# Substitutions in a nanobody against a HEAT repeat protein

The target is a HEAT repeat domain-containing protein from Zooshikellaceae, or possibly one domain of it.

Target sequence: MPSSIEQKLNNWDGKSTDTISSIYNQYVNSKVFIPTLVTLTKSTQLQKGATWLLKKYCENALKLSDNHIVEIYQNTCSLTSWEAKLHILQCIPYMPIKHVSVKAVEIFLRQCLSERNKFVRAWAYHGFYELATQHPTFQQEVKAFFEMALRDEPASVKARIRNILKQPEAKWLKQ

Starting nanobody, numbered sequentially like the target: EVQLVESGGGLVQAGGSLRLSCVASGINANIALAAWYRQPPGNERDWVATIRPYSTHYADSVKGRFTVSRDNAKNTLYLQMNSLEPEDTATYYCWDPMKDIWGQGTLVTVSS

The two are predicted to dock like this:
Amino acid sequence: MPSSIEQKLNNWDGKSTDTISSIYNQYVNSKVFIPTLVTLTKSTQLQKGATWLLKKYCENALKLSDNHIVEIYQNTCSLTSWEAKLHILQCIPYMPIKHVSVKAVEIFLRQCLSERNKFVRAWAYHGFYELATQHPTFQQEVKAFFEMALRDEPASVKARIRNILKQPEAKWLKQ
Amino acid sequence: EVQLVESGGGLVQAGGSLRLSCVASGINANIALAAWYRQPPGNERDWVATIRPYSTHYADSVKGRFTVSRDNAKNTLYLQMNSLEPEDTATYYCWDPMKDIWGQGTLVTVSS
């Protein structure tokens, strides 16, 4: 039998913010909320809603366990929806990238830089900033990515990059 | 939609303490990532401290003297400032980098 969360996500139209916010409010304190969402990131049909709920959880300053963070990163290879990719990219600032997750995150970010959707590309640059800040071996390459992006990307992507450059931990990007 | 309001600034003697508050209000007002900046008179804004869900970070000039913390129930970010020095005189701002929203600032003056 599908979980109550799974059933409600199946009935979601993929658009109504009121509906998905109601699902969040009903289940956020359930012990099975996060484990269920992490599993559903692997579902082509349900990943858009599952990742929306994970993003909301992070934005509300709630903590994910280390094991769930690692699993979310590992599951990024299953993401097919640009909305689901965007939601996870926007979670990266809230989720430490431990050594075990580096390869999965790197692969995911490189895929997202090739996306047609400019919001996905903008947040892929933000994701690379987070990766390189935590894992300095990426800094030289990411610096080159940012230099090219400031030359070649649309204004909205450049605006995201300028916001990144304001971050206190972005000092290495300016050198 | 979200607003940040700092308070708790004032005049204090060197060696004293102050606690600054930054209250978030509006829809989705929770503060998951935030930073404190300060602007000394006639100078640019300088980073002071950052709070993330799993870590805190401090500028070298305030490390050991300042502590950032958060009360999620009150949607409030705090900056506890101890052992204040005249060089800490500035307008202090809170910033939500994810929403790119700044507060209006609160003035701290540290007298010798």

Every structure and binding outcome described here was computed rather than measured.

Trial 1. Arg52Ser + Asp100Gln was expected to weaken binding greatly relative to the starting design, the first template. In the binder's CDR2, Arg52 had formed salt bridges with target Glu130 and Glu169 and a hydrogen bond to the Pro93 backbone. In CDR3, Asp100 had paired with target Lys166. Removing both charges left no reliable model of the complex, and this trial could not show which loss mattered more.

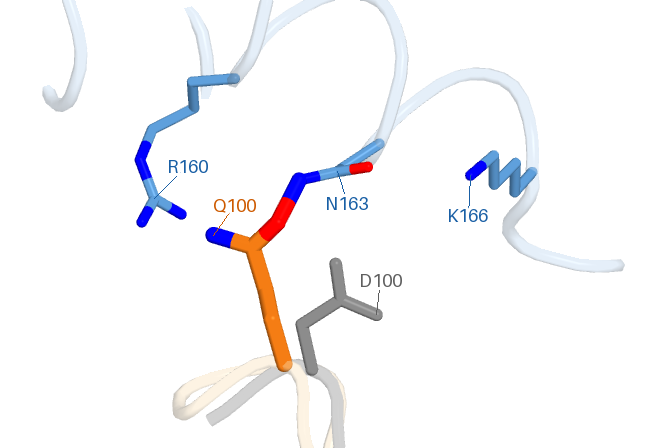
Asp100Gln is shown with the old side chain in gray, the new one in orange, and target Arg160, Asn163 and Lys166 in blue. Each close-up shows one of several predicted models, with close polar atoms joined by dashes; the text counts only contacts that most of the models share.

Trial 2. The Tyr54Ile + Pro97Thr variant, built from the same template, was predicted to be the weaker binder. Tyr54 in CDR2 had rested against target Lys63, Ile69 and Pro96 and hydrogen-bonded to the Leu64 backbone, while Pro97 in CDR3 only grazed Asn163 and Gln167. The variant could not be placed on the target with confidence. Losing the broad aromatic ring was a plausible cause, though neither substitution was tested alone.

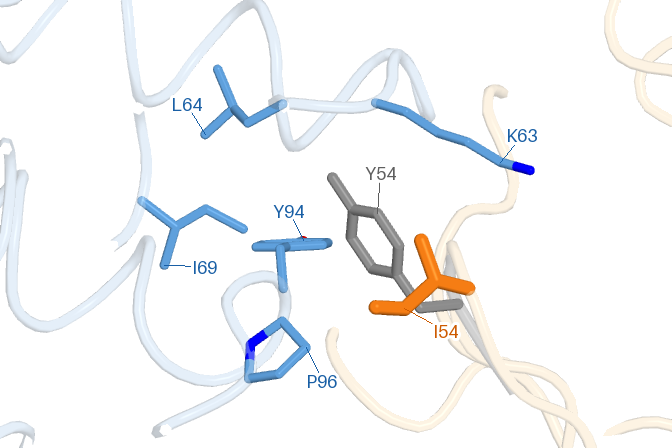
Tyr54Ile is shown with target Lys63, Leu64, Ile69, Tyr94 and Pro96.

Trial 3. The binder bearing Ala35Val + Thr50Val was modelled to engage the target more tightly than the template did. Ala35 in CDR1 had made no consistent contact, and Thr50 in CDR2 had only brushed target Pro168. Both valines packed against that proline, whose nonpolar ring probably suited the added hydrophobic surface. The pair was carried forward in the new template.

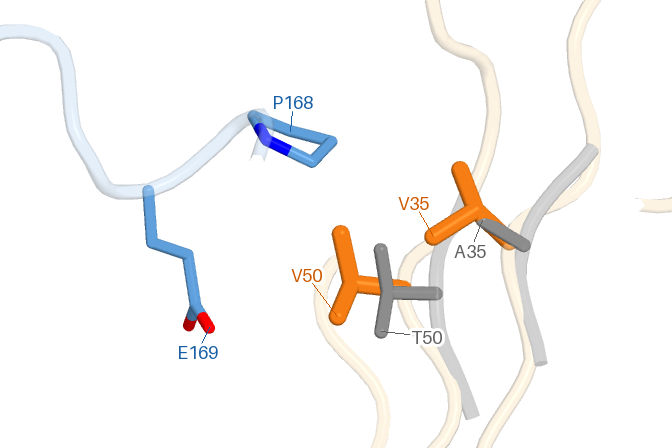
Thr50Val and Ala35Val are shown with target Pro168 and Glu169.

Trial 4. Set against the template, the Pro97Ile + Met98Leu variant bound tighter in the prediction. Ile97 packed against target Gln167, and its backbone hydrogen-bonded to Asn163, where proline had made only glancing contact. Unlike proline, isoleucine has a backbone NH to donate. Leu98 kept methionine's contacts with target Pro93, Tyr94 and Trp123, and its less flexible side chain may have suited this hydrophobic patch. The credit could not be divided, and both CDR3 substitutions joined the template.

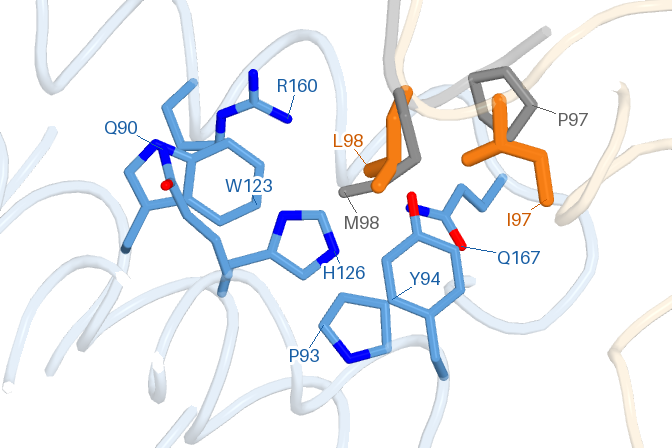
Met98Leu and Pro97Ile are shown with target residues including Pro93, Tyr94, Trp123 and Gln167.

Trial 5. The Asn30Gln + Val50Leu variant was predicted to bind less tightly than the template. In CDR1, the longer Gln30 still touched target Asn60 but lost asparagine's hydrogen bond to it. Val50 by now contacted both Pro168 and Glu169, whereas Leu50 reached only Glu169. A hydrogen bond that the template made from framework Asn72 to the target's Ala61 backbone also disappeared. Either lengthened side chain may have spoiled a close fit, and the template was kept.

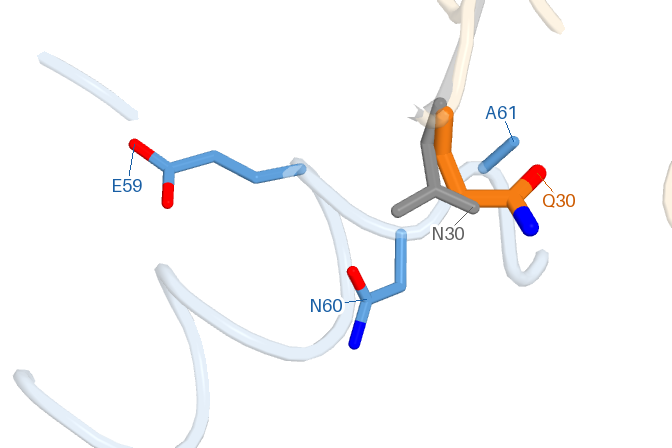
Asn30Gln is shown with target Glu59, Asn60 and Ala61.

Trial 6. Arg52His + Ile97Thr was expected to weaken binding sharply. His52 touched and hydrogen-bonded to target Glu169, but, being shorter and mostly uncharged, it replaced neither of arginine's salt bridges nor its bond to the Pro93 backbone. Thr97 retained the backbone hydrogen bond to Asn163 and gave up the packing against Gln167. The larger loss of contacts was at position 52, although both substitutions may have contributed. Neither was kept.

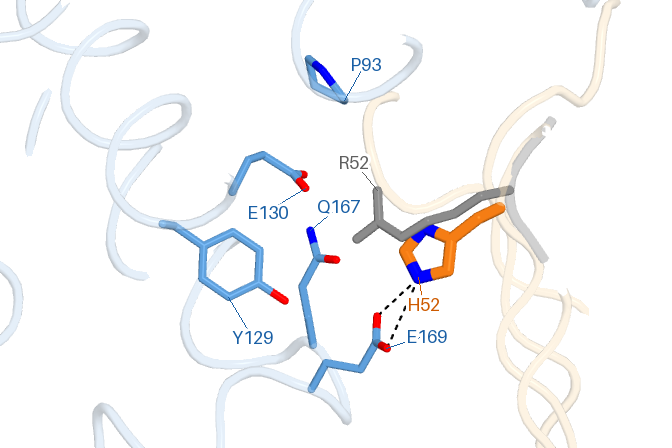
Arg52His is shown with target Pro93, Tyr129, Glu130, Gln167 and Glu169.

Trial 7. The Leu33Asp + Val50Ile variant was computed to be a far weaker binder than its template. Leu33 in CDR1 had lain against target Pro93 and Tyr94. Aspartate lost that packing and put a negative charge near target Glu130. The binder also lost Ala32's contact with Ala61 and Arg52's hydrogen bond to Pro93. Since Ile50 preserved both of valine's contacts, charge repulsion and lost hydrophobic contact at position 33 were the likelier explanation. The template stood.

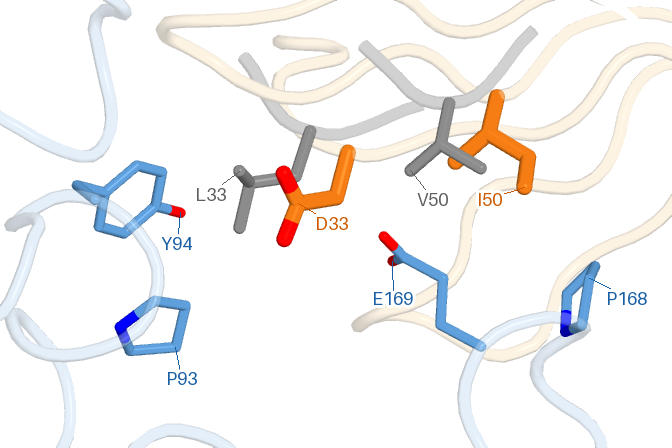
Val50Ile and Leu33Asp are shown with target Pro93, Tyr94, Pro168 and Glu169.

Trial 8. The binder bearing Arg52Lys + Leu98Phe was modelled to hold the target much less tightly than the template did. Lys52 kept the salt bridge to Glu169 but lost Glu130 and the Pro93 backbone. Phe98 retained leucine's contacts and added target His126. This suggested that positive charge alone was insufficient at position 52, where arginine's broad guanidinium group could serve several partners at once. A cost from the bulkier phenylalanine could not be excluded, and both substitutions were dropped.

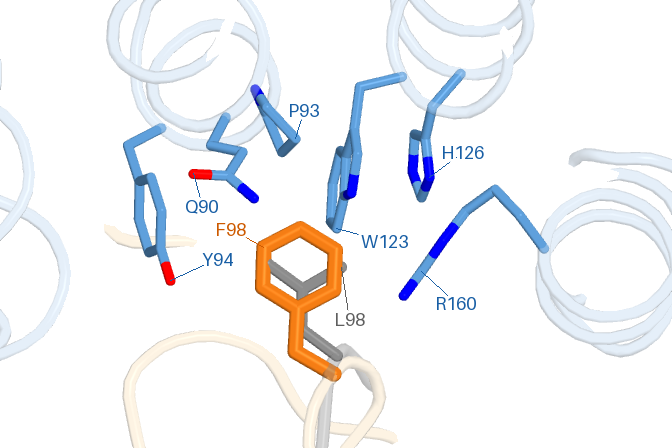
Leu98Phe is shown with target residues including Pro93, Tyr94, Trp123 and His126.

Trial 9. With Arg52Ser alone, the variant bound far more weakly than the template in the prediction. The short, neutral serine made no lasting contact with the target, so the links to Glu130, Glu169 and Pro93 all vanished. The binder's Asn72 also lost its hydrogen bond to Ala61. This single substitution isolated the importance of Arg52, which stayed, and suggested that its removal could account for much of the decline in trials 1, 6 and 8.

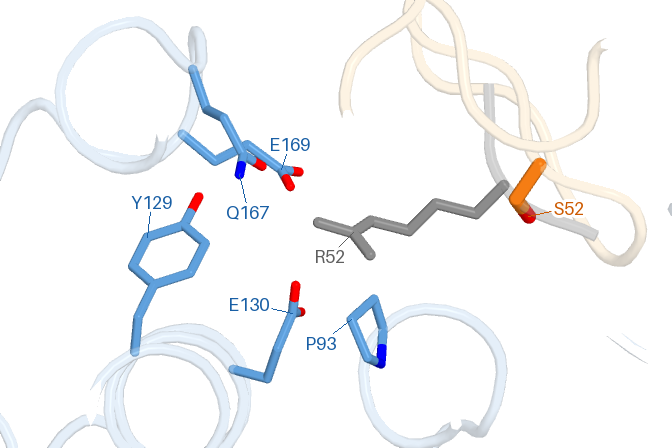
Arg52Ser is shown with target Pro93, Tyr129, Glu130, Gln167 and Glu169.

Trial 10. The Leu33Thr + Tyr54Leu variant was predicted to bind much less tightly than the template. No dependable binding pose emerged, so the new contacts could not be read. Threonine offered less nonpolar surface for target Pro93 and Tyr94, and leucine lacked the ring that had lain against Lys63, Ile69 and Pro96. As in trial 2, an aliphatic residue at position 54 accompanied an uncertain complex, but again a second substitution clouded the cause. The template was unchanged.

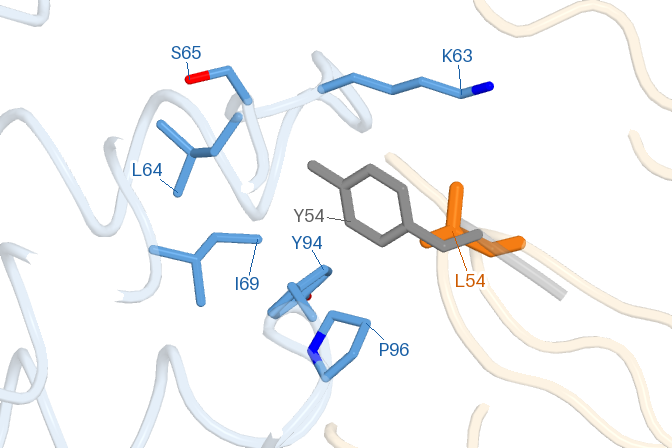
Tyr54Leu is shown with target Lys63, Leu64, Ser65, Ile69, Tyr94 and Pro96.

Trial 11. Asn28Trp was expected to leave binding about as it was. Asn28 in CDR1 had hydrogen-bonded to target Lys56, whereas tryptophan lay against Tyr24, Lys56 and Asn60. The wider packing apparently just offset the lost polar bond, so touching more of the target brought no clear advantage. The template kept asparagine.

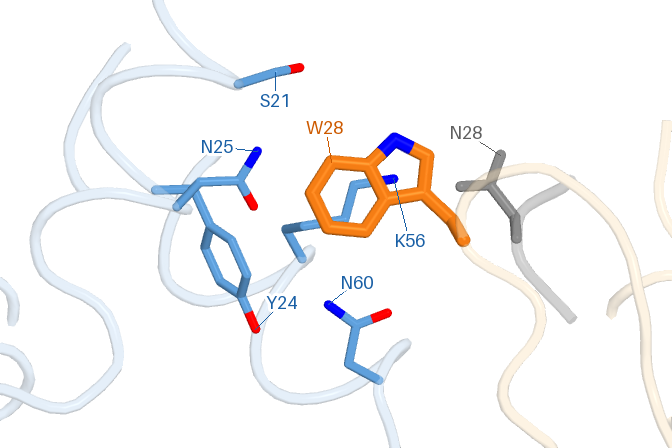
Asn28Trp is shown with target Ser21, Tyr24, Asn25, Lys56 and Asn60.

Trial 12. The Asp100Gln variant, built from the template, was computed to be neither clearly stronger nor weaker. Glutamine gave up the salt bridge to target Lys166 and settled against Asn163. Either the bridge was worth little or the new contact compensated for it. This pointed further toward Arg52Ser as the main problem in trial 1. Asp100 was retained.

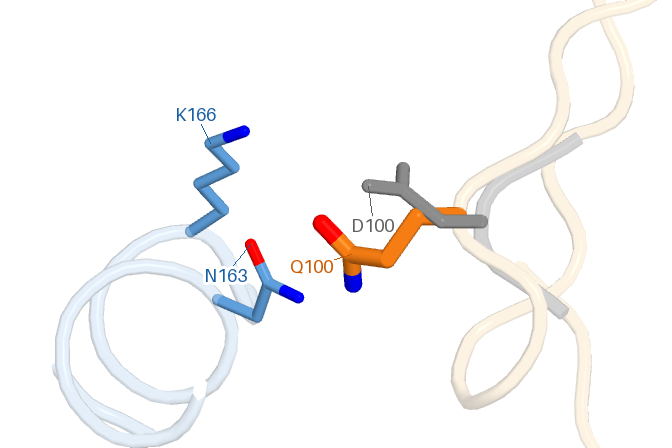
Asp100Gln is shown with target Asn163 and Lys166.

Trial 13. The binder bearing Tyr54Trp was modelled to engage the target more tightly than the template did. Tryptophan gave up tyrosine's contacts with Lys63 and Ile69 and its hydrogen bond to Leu64, and instead lay along target Pro93, Tyr94, Met95 and Pro96. Covering this largely nonpolar stretch with a bigger ring system evidently outweighed the lost bond. The gain belonged to this substitution alone, and it entered the template.

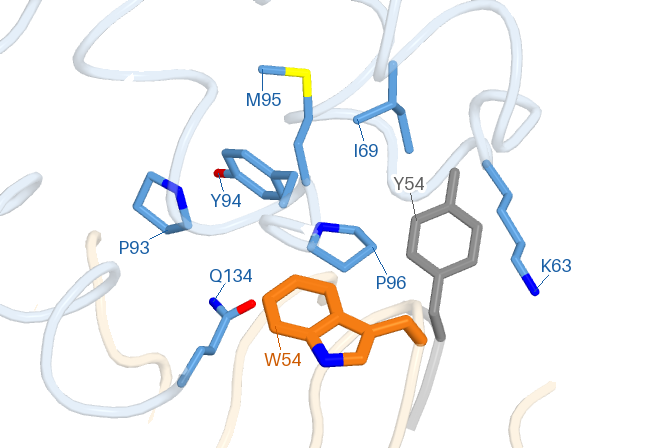
Tyr54Trp is shown with target residues including Pro93, Tyr94, Met95 and Pro96.

Trial 14. Compared with the new template, the Pro53Ala + Asp100Gly variant bound far more weakly in the prediction. Ala53 in CDR2 still touched target Tyr94, while Gly100 lost the Lys166 salt bridge and merely skimmed Asn163. The binder's Leu98 gained a backbone hydrogen bond to Arg160, but Asn28 lost its bond to Lys56, Ala32 left Tyr94, and Val50 left Glu169. Given trial 12, the missing bridge seemed insufficient explanation. Removing a proline and adding a glycine may have loosened both loops. Neither substitution was kept.

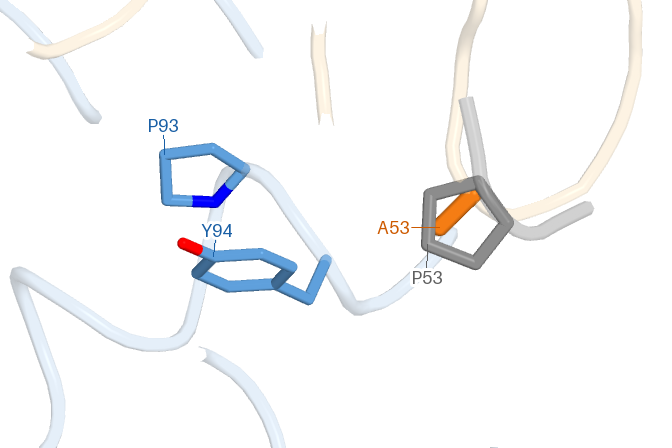
Pro53Ala is shown with target Pro93 and Tyr94.

Trial 15. The Leu33Thr + Val50Leu variant was predicted to bind much less tightly than the template. Thr33 scarcely reached target Pro93 and lost Tyr94. As in trial 5, Leu50 touched Glu169 without Pro168, and the bond from binder Asn72 to Ala61 disappeared. Both substitutions thinned the hydrophobic packing, which probably explained the decline, and the template was retained.

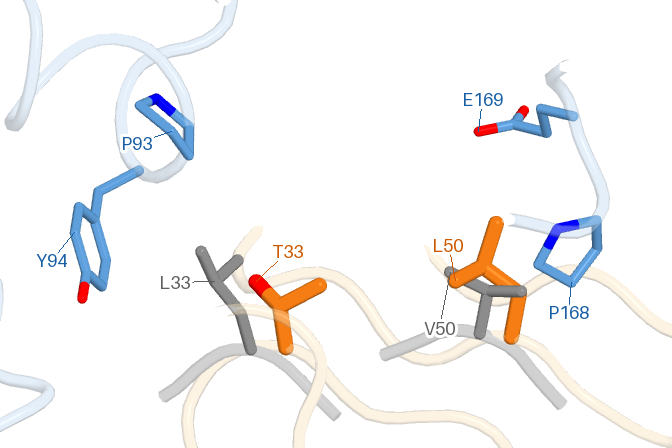
Val50Leu and Leu33Thr are shown with target Pro93, Tyr94, Pro168 and Glu169.

The best design overall was the template from trial 13, carrying Ala35Val + Thr50Val + Tyr54Trp + Pro97Ile + Met98Leu. It had a confidently modelled interface and was predicted to bind far better than the starting nanobody.

Final sequence: EVQLVESGGGLVQAGGSLRLSCVASGINANIALAVWYRQPPGNERDWVAVIRPWSTHYADSVKGRFTVSRDNAKNTLYLQMNSLEPEDTATYYCWDILKDIWGQGTLVTVSS

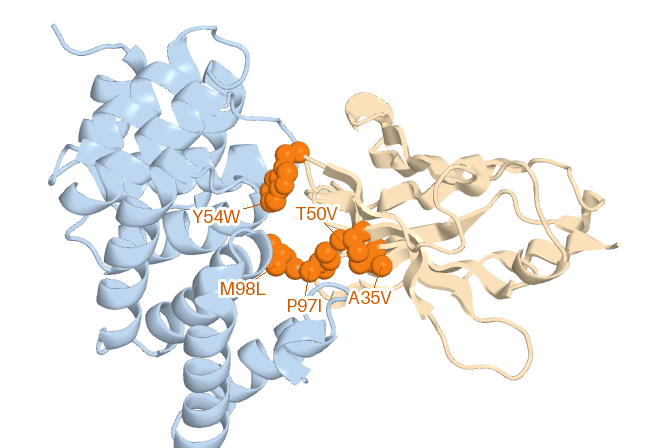
The final complex is shown with the target in pale blue, the binder in pale orange, and side chains that differ from the start as orange spheres.

Against this target, the predictions favored arginine at binder position 52, linking Glu130, Glu169 and the Pro93 backbone. They also favored hydrophobic cover on two target patches. Around Pro93 and Tyr94, this came from Leu33, Leu98 and a large aromatic at position 54, where tryptophan surpassed tyrosine. Around Gln167 and Pro168, it came from Val35, Val50 and Ile97, beside the binder's unchanged Trp47 and Trp95. Positions 28 and 100 were more forgiving, accepting tryptophan and glutamine, respectively, with little change.

The clearest thing to avoid was replacing Arg52. With less certainty, because the evidence came from paired substitutions, the predictions also disfavored polar or acidic residues at 33, aliphatic residues at 54, leucine at 50, a longer amide at 30, and the potentially loop-loosening combination of Ala53 and Gly100.